Engineer: The target is subunit IIAB of the mannose-specific PTS transporter from Gammaproteobacteria: MIGIIVVGHINFASGLRSAVEAIAGEQSCVEYIDFIPGMSTEQLEIHIRQAVEKCQTGEGVLVFTDVAGGSPCNRATAVMSDYSDMRVITGSNLPMIANACLERDATNLDELASLIVELGHHSIGLIDINNFVTEDKPNDMNDGL

The starting design is a 63-residue minibinder: MSLIEKVIARAERRLRKVEREKPGSDDPQVIYYKAFLINMLKIHRKILAEERRRSGEDDDDDQ

Backbone model:
């Protein structure tokens, strides 16, 4: 099982945990790290290393960060330099993390990382009202999420 | 079968399974899970179509 770590500013990680678990249920080998006020970047790096050790099963670890150039991403990148089987994704959103949880048992680390990055790009878009009329529900603007 | 095709097939099987086993469920987790699978299928099918255009896997010599 590929380990998953979510790390971001304030409640980015814990907020995403609540949504992922609402969709996919409780997930094993997933760690969530909130970068909160009063935590140093050195403490953040220690938390990331501890999460890697906790969720590594021998199949690698995929790390999701909130924003490029932020301390979560920079410290995850520093940790990654010490592991041949760690990958770091930035600019993460809910579809990326939830799909990683569902697909990680059927893929290897590099395949999963590539799949999820491409998914992330395709999951962002400007909503077009005409698509709702033609796709999911007759005469109804309800979406199923 | 490509990776994206396997992902699509797996999502389709998961959707059929949950619809068969929990028809009309009002459990929020089931509702969210089904909605998520439907949305992911739309996205993965779009990715597959783009992948096929880049690879020339379809016979589209006039494109």

How does it sit?

Analyst: Structures and binding outcomes here are all computed, never measured. The binder's first helix brings Arg10 and Arg14 to the target's Glu103. Its second lays Phe36 against the target's Ile23, Pro95, Ala98, Asn99 and Leu102, then runs past Leu119 and His122.

Engineer: With Y32L+A35V+F36L, does the binder hold on any differently?

Analyst: Yes, it is predicted to lose hold. In the second helix, Leu32 gives up the target's Ala22, Val35 gives up Gly144, and Leu36 keeps only Ile23. Leucine may be too small to replace the ring at 36, though the substitutions aren't separated.

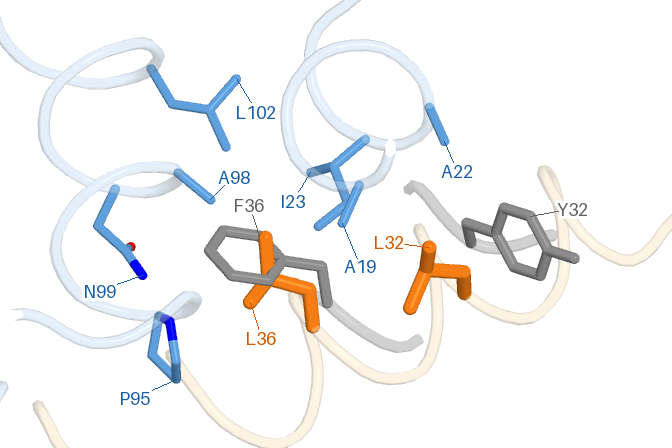
F36L and Y32L near the target's Ile23 and Leu102, with old side chains gray, new ones orange and target residues blue. Here and below, any dashes link polar atoms that lie close in one sampled model; the discussion ignores those that don't recur across predictions.

Engineer: Verdict on F36L+I43F?

Analyst: Very detrimental, as predicted. The binder's Ile43, further along the second helix, normally meets the target's Leu119, His122 and Ser123. A ring might crowd them, but this mutant has no reliable placement to inspect.

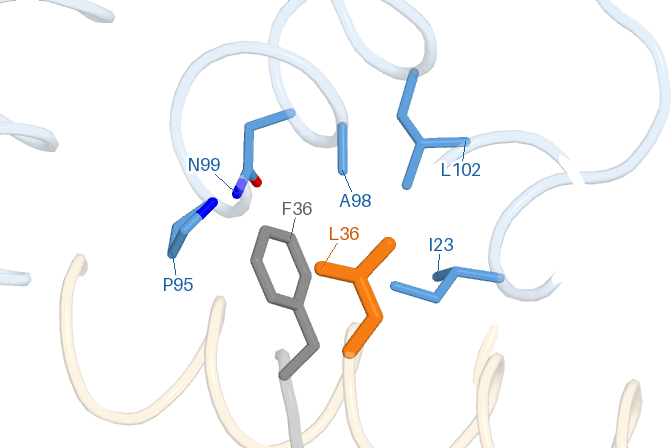
F36L beside the target's Ile23, Pro95 and Leu102.

Engineer: Does L3H+I31Y+K46Y bind more tightly than the working design?

Analyst: No, far less tightly in the prediction. The binder's first-helix Leu3 originally rests against the target's Glu111, and Lys46 against His122, while Ile31 makes no lasting contact. The mutant's position is uncertain, leaving the cause open.

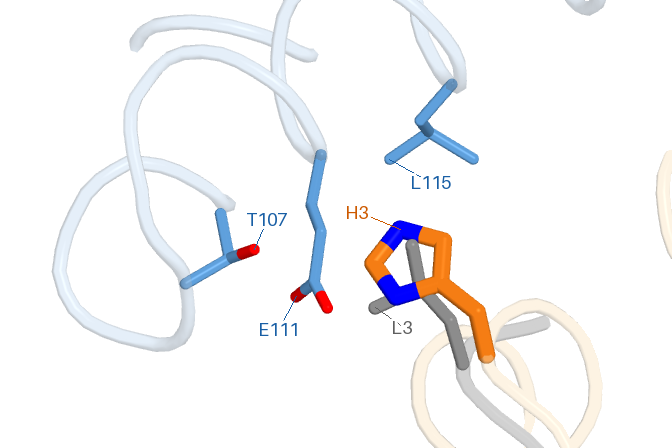
L3H near the target's Thr107, Glu111 and Leu115.

Engineer: Briefly: V7I+F36E+K46H and binding?

Analyst: Predicted to impair it severely. The binder's first-helix Val7 normally touches the target's Glu103 and Leu115. No dependable arrangement emerges, but putting a charge into Phe36's largely nonpolar site is plausibly costly.

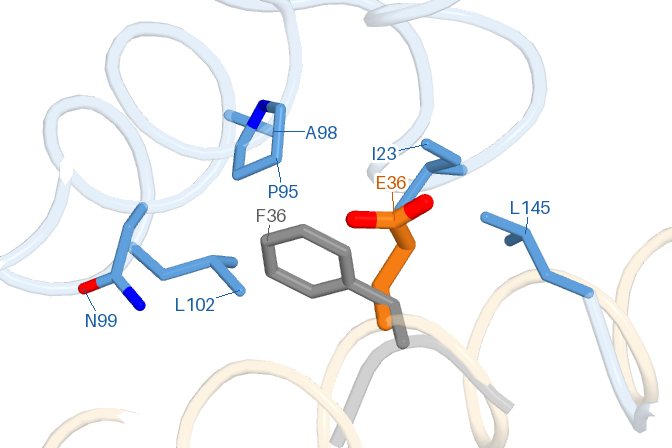
F36E, overlaid on the earlier pose, near the target's Ile23 and Leu102.

Engineer: If we swap in Q29N+A35E+F36Y, does the hold change?

Analyst: Yes, the predicted hold is much weaker. In the second helix, the shorter Asn29 loses the hydrogen bond to the target's Ile23 backbone, and Glu35 leaves Gly144 and Leu145. Tyr36 hydrogen-bonds to Asn99 and the Pro95 backbone but loses Leu102. The new bonds evidently don't compensate.

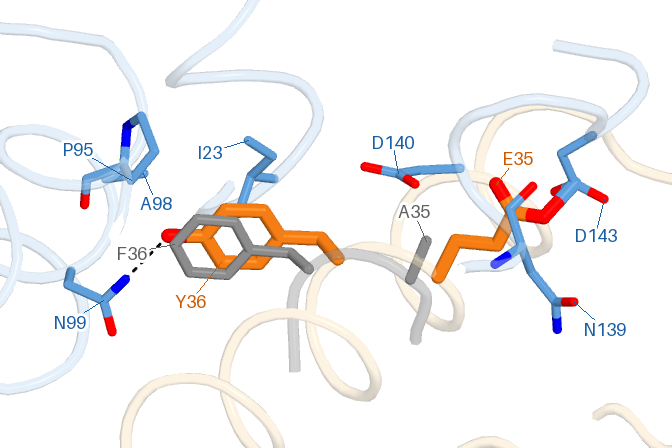
F36Y and A35E with the target's Pro95, Asn99 and Asp143.

Engineer: Verdict on Y33E+H44A+I47E?

Analyst: Strongly detrimental in the model. Along the second helix, Tyr33 normally covers the target's Leu102, His44 grazes Asn99, Leu115 and Leu119, and Ile47 meets Glu118 and His122. Glu47 might repel Glu118, but no trustworthy complex shows it.

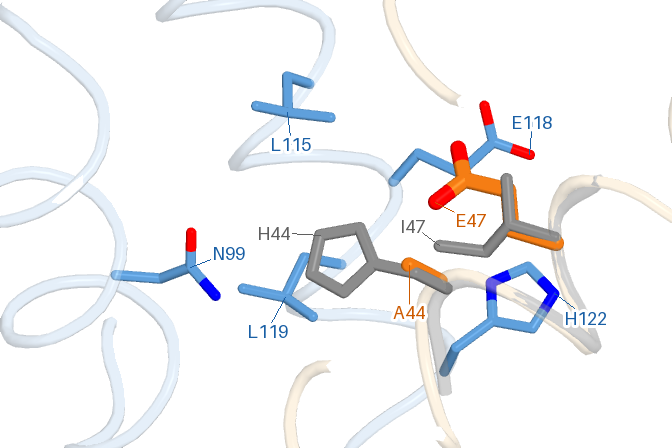
I47E and H44A, overlaid on the earlier pose, near the target's Glu118 and Leu119.

Engineer: Is R10M+K46R a tighter binder than the working design?

Analyst: No, it is expected to bind less tightly. Uncharged Met10 still touches the target's Glu103 but loses the salt bridge and the Ala106 contact. Arg46 meets His122 as lysine does, so the lost charge pair is the likelier cause.

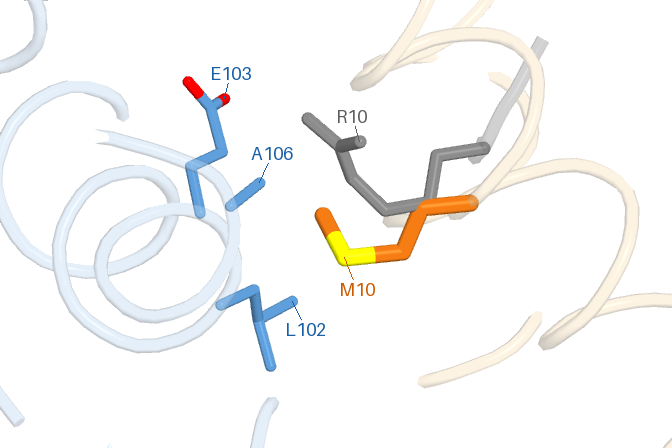
R10M beside the target's Glu103 and Ala106.

Engineer: Briefly: L3I+K42R and binding?

Analyst: Essentially no predicted effect. Ile3 only brushes the target's Thr107 and Glu111, a looser contact than leucine's, and second-helix position 42 stays unengaged. Both conservative changes seem tolerated, but the starting design remains the working design.

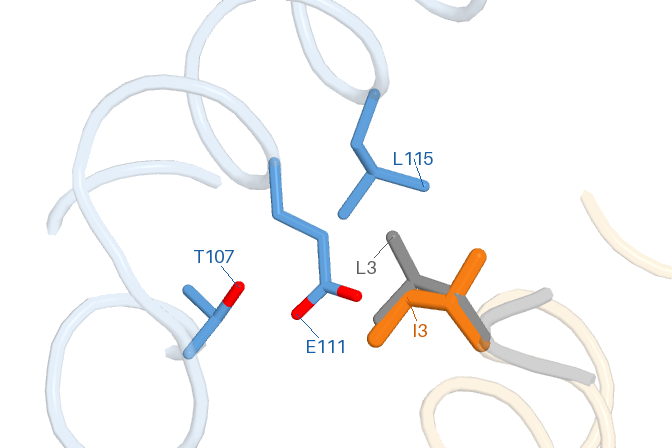
L3I near the target's Thr107 and Glu111.

Engineer: Does F36S+I43S change the hold?

Analyst: Yes, it is predicted to lose a great deal. Ser36 reaches only the target's Ile23. Ser43 hydrogen-bonds to the His122 backbone but leaves Leu119 and Ser123, and the binder's Met40 loses Pro95 and Leu119. Small polar side chains probably leave too much nonpolar surface uncovered.

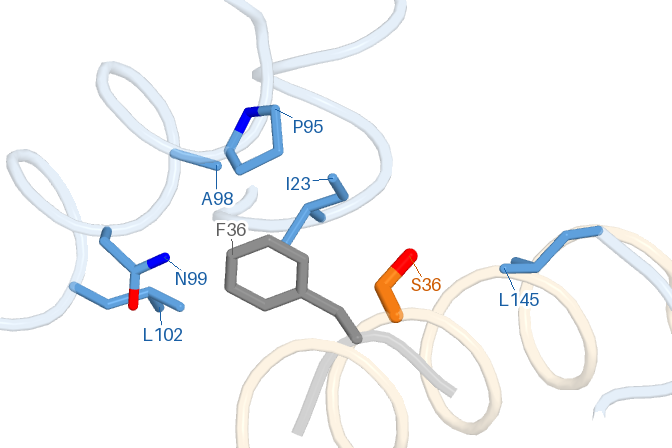
F36S with the target's Ile23, Pro95 and Leu102.

Engineer: Verdict on R14H+K42Y?

Analyst: Highly detrimental, by prediction. Besides pairing with the target's Glu103, the binder's Arg14 lies against Leu102 and hydrogen-bonds to its backbone. Shorter, mostly neutral histidine may manage neither, but the placement is unresolved and Tyr42 could contribute.

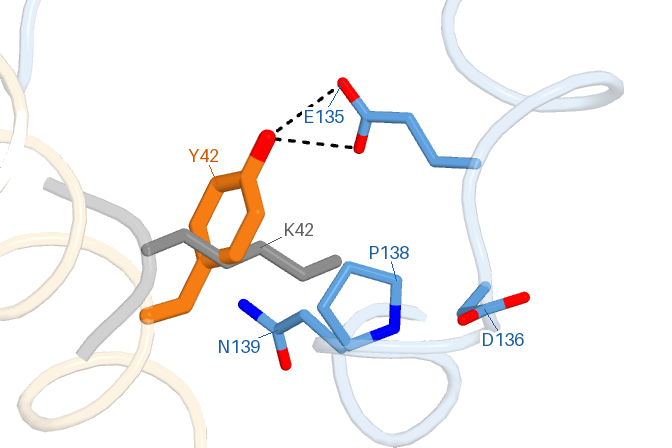
K42Y near the target's Glu135, Asp136 and Pro138.

Engineer: Does Y33F+E50A bind more tightly than the working design?

Analyst: No, about as tightly in the model, so it isn't kept. Phe33 still covers the target's Leu102, suggesting the hydroxyl is dispensable. Ala50, late in the second helix, drops a hydrogen bond to His122 at no evident net cost.

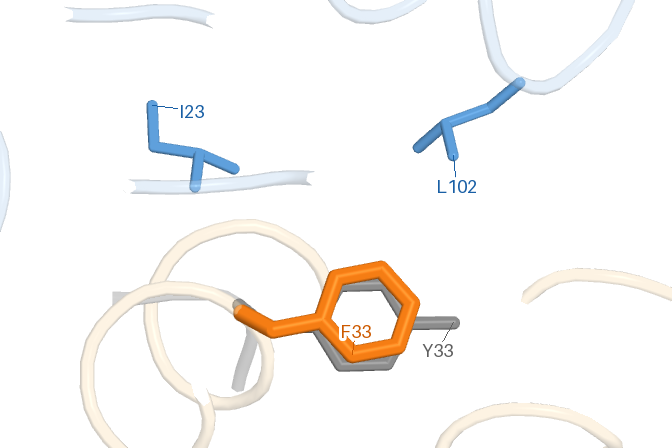
Y33F beside the target's Ile23 and Leu102.

Engineer: Briefly: H44M+E51Q and binding?

Analyst: Predicted to improve it, so this becomes the working design. Like histidine, Met44 only skims the target's Asn99 and Leu119, and second-helix position 51 stays out of contact. Leu119 trades the binder's Ile43 for Ile47. These contacts don't explain the gain.

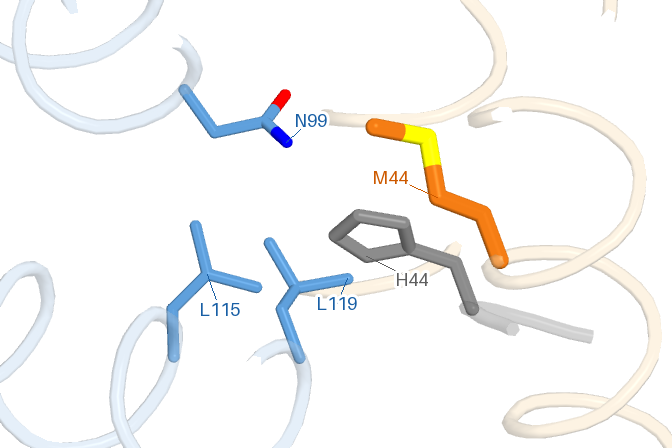
H44M near the target's Asn99, Leu115 and Leu119.

Engineer: Swap in Y32K+N39G+I43V: any difference in hold?

Analyst: Yes, it is predicted to hold better, and all three carry forward. Lys32 keeps the target's Ala22 and Ile23, presumably through its hydrocarbon stretch. Gly39, in the second helix, sheds a faint Leu145 contact, and Val43 keeps His122 but not Ser123. The binder's Arg10 gains a hydrogen bond to the Leu102 backbone, though its Glu50 nears the like-charged Glu118. No one substitution can take the credit.

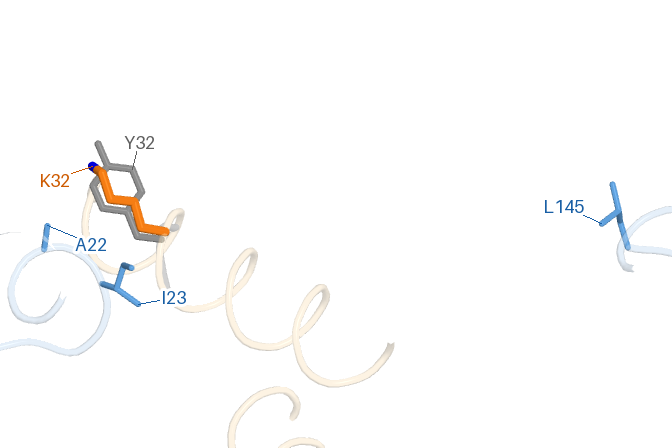
Y32K beside the target's Ala22 and Ile23.

Engineer: Verdict on G39S+M40Q?

Analyst: Beneficial in the prediction, making a new working design. Met40 touches the target's Pro95 and Asn99; Gln40 leaves Pro95 but hydrogen-bonds to Asn99, plausibly a better polar match. Ser39 stays unengaged, though it may steady the helix relative to glycine. The binder's Arg10 loses its new backbone bond.

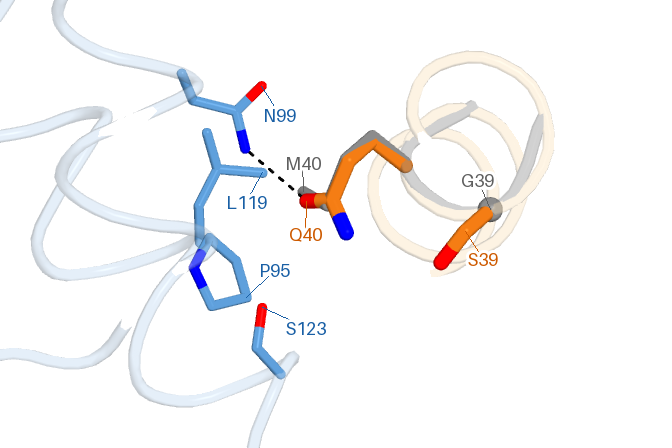
M40Q and G39S near the target's Pro95 and Asn99.

Engineer: Does F36Y+I47K bind more tightly than that?

Analyst: No, predicted binding is far weaker. The binder's Ile47 spans the target's Glu118, Leu119 and His122, and lysine may fit there poorly despite the nearby acid. With no convincing placement, its effect can't be separated from Tyr36's.

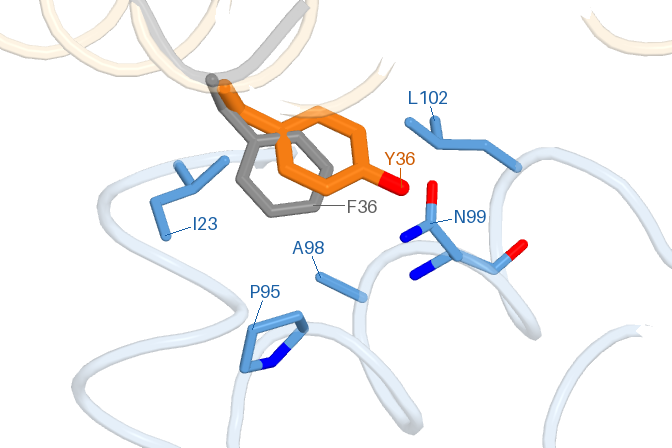
F36Y, overlaid on the earlier pose, near the target's Pro95 and Asn99.

Engineer: Briefly: R10K+F36Y and binding?

Analyst: Expected to impair it greatly. Lys10 hydrogen-bonds to the target's Leu102 backbone but loses the Glu103 salt bridge and Ala106. Tyr36 again bonds to Asn99 and the Pro95 backbone, while the binder's Lys32 leaves Ile23 and its Arg54 pairs with Glu118. Accommodating the hydroxyl may disturb the fit, though Lys10 is also suspect.

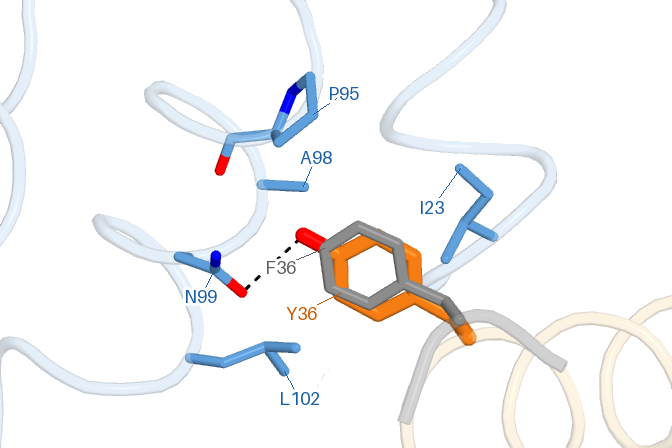
F36Y among the target's Ile23, Pro95, Asn99 and Leu102.

Engineer: Which design is best overall?

Analyst: The one carrying Y32K+N39S+M40Q+I43V+H44M+E51Q, confidently modelled and predicted to bind far better than the start: MSLIEKVIARAERRLRKVEREKPGSDDPQVIKYKAFLISQLKVMRKILAEQRRRSGEDDDDDQ

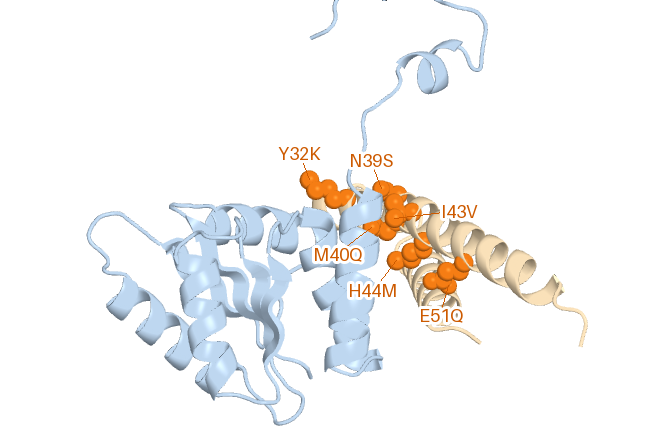
The final complex, target pale blue and binder pale orange, with side chains that differ from the start as orange spheres.

Engineer: What does this target want from a binder?

Analyst: The predictions favor phenylalanine at binder position 36, amid the target's Ile23, Pro95, Ala98 and Leu102, and arginines at 10 and 14, by Glu103 and Leu102. Every mutant altering those fares worse, though always with other substitutions present.

Around that core, they favor an aromatic ring at 33, a long side chain at 32, glutamine at 29 for the target's Ile23 backbone and at 40 for Asn99, and branched nonpolar residues at 43 and 47 against His122. Methionine at 44 and glutamine at 51 help as a pair, for unclear reasons. They argue against shrinking, charging or hydroxylating position 36, charging 47, or trading away the Glu103 salt bridge, even for new hydrogen bonds.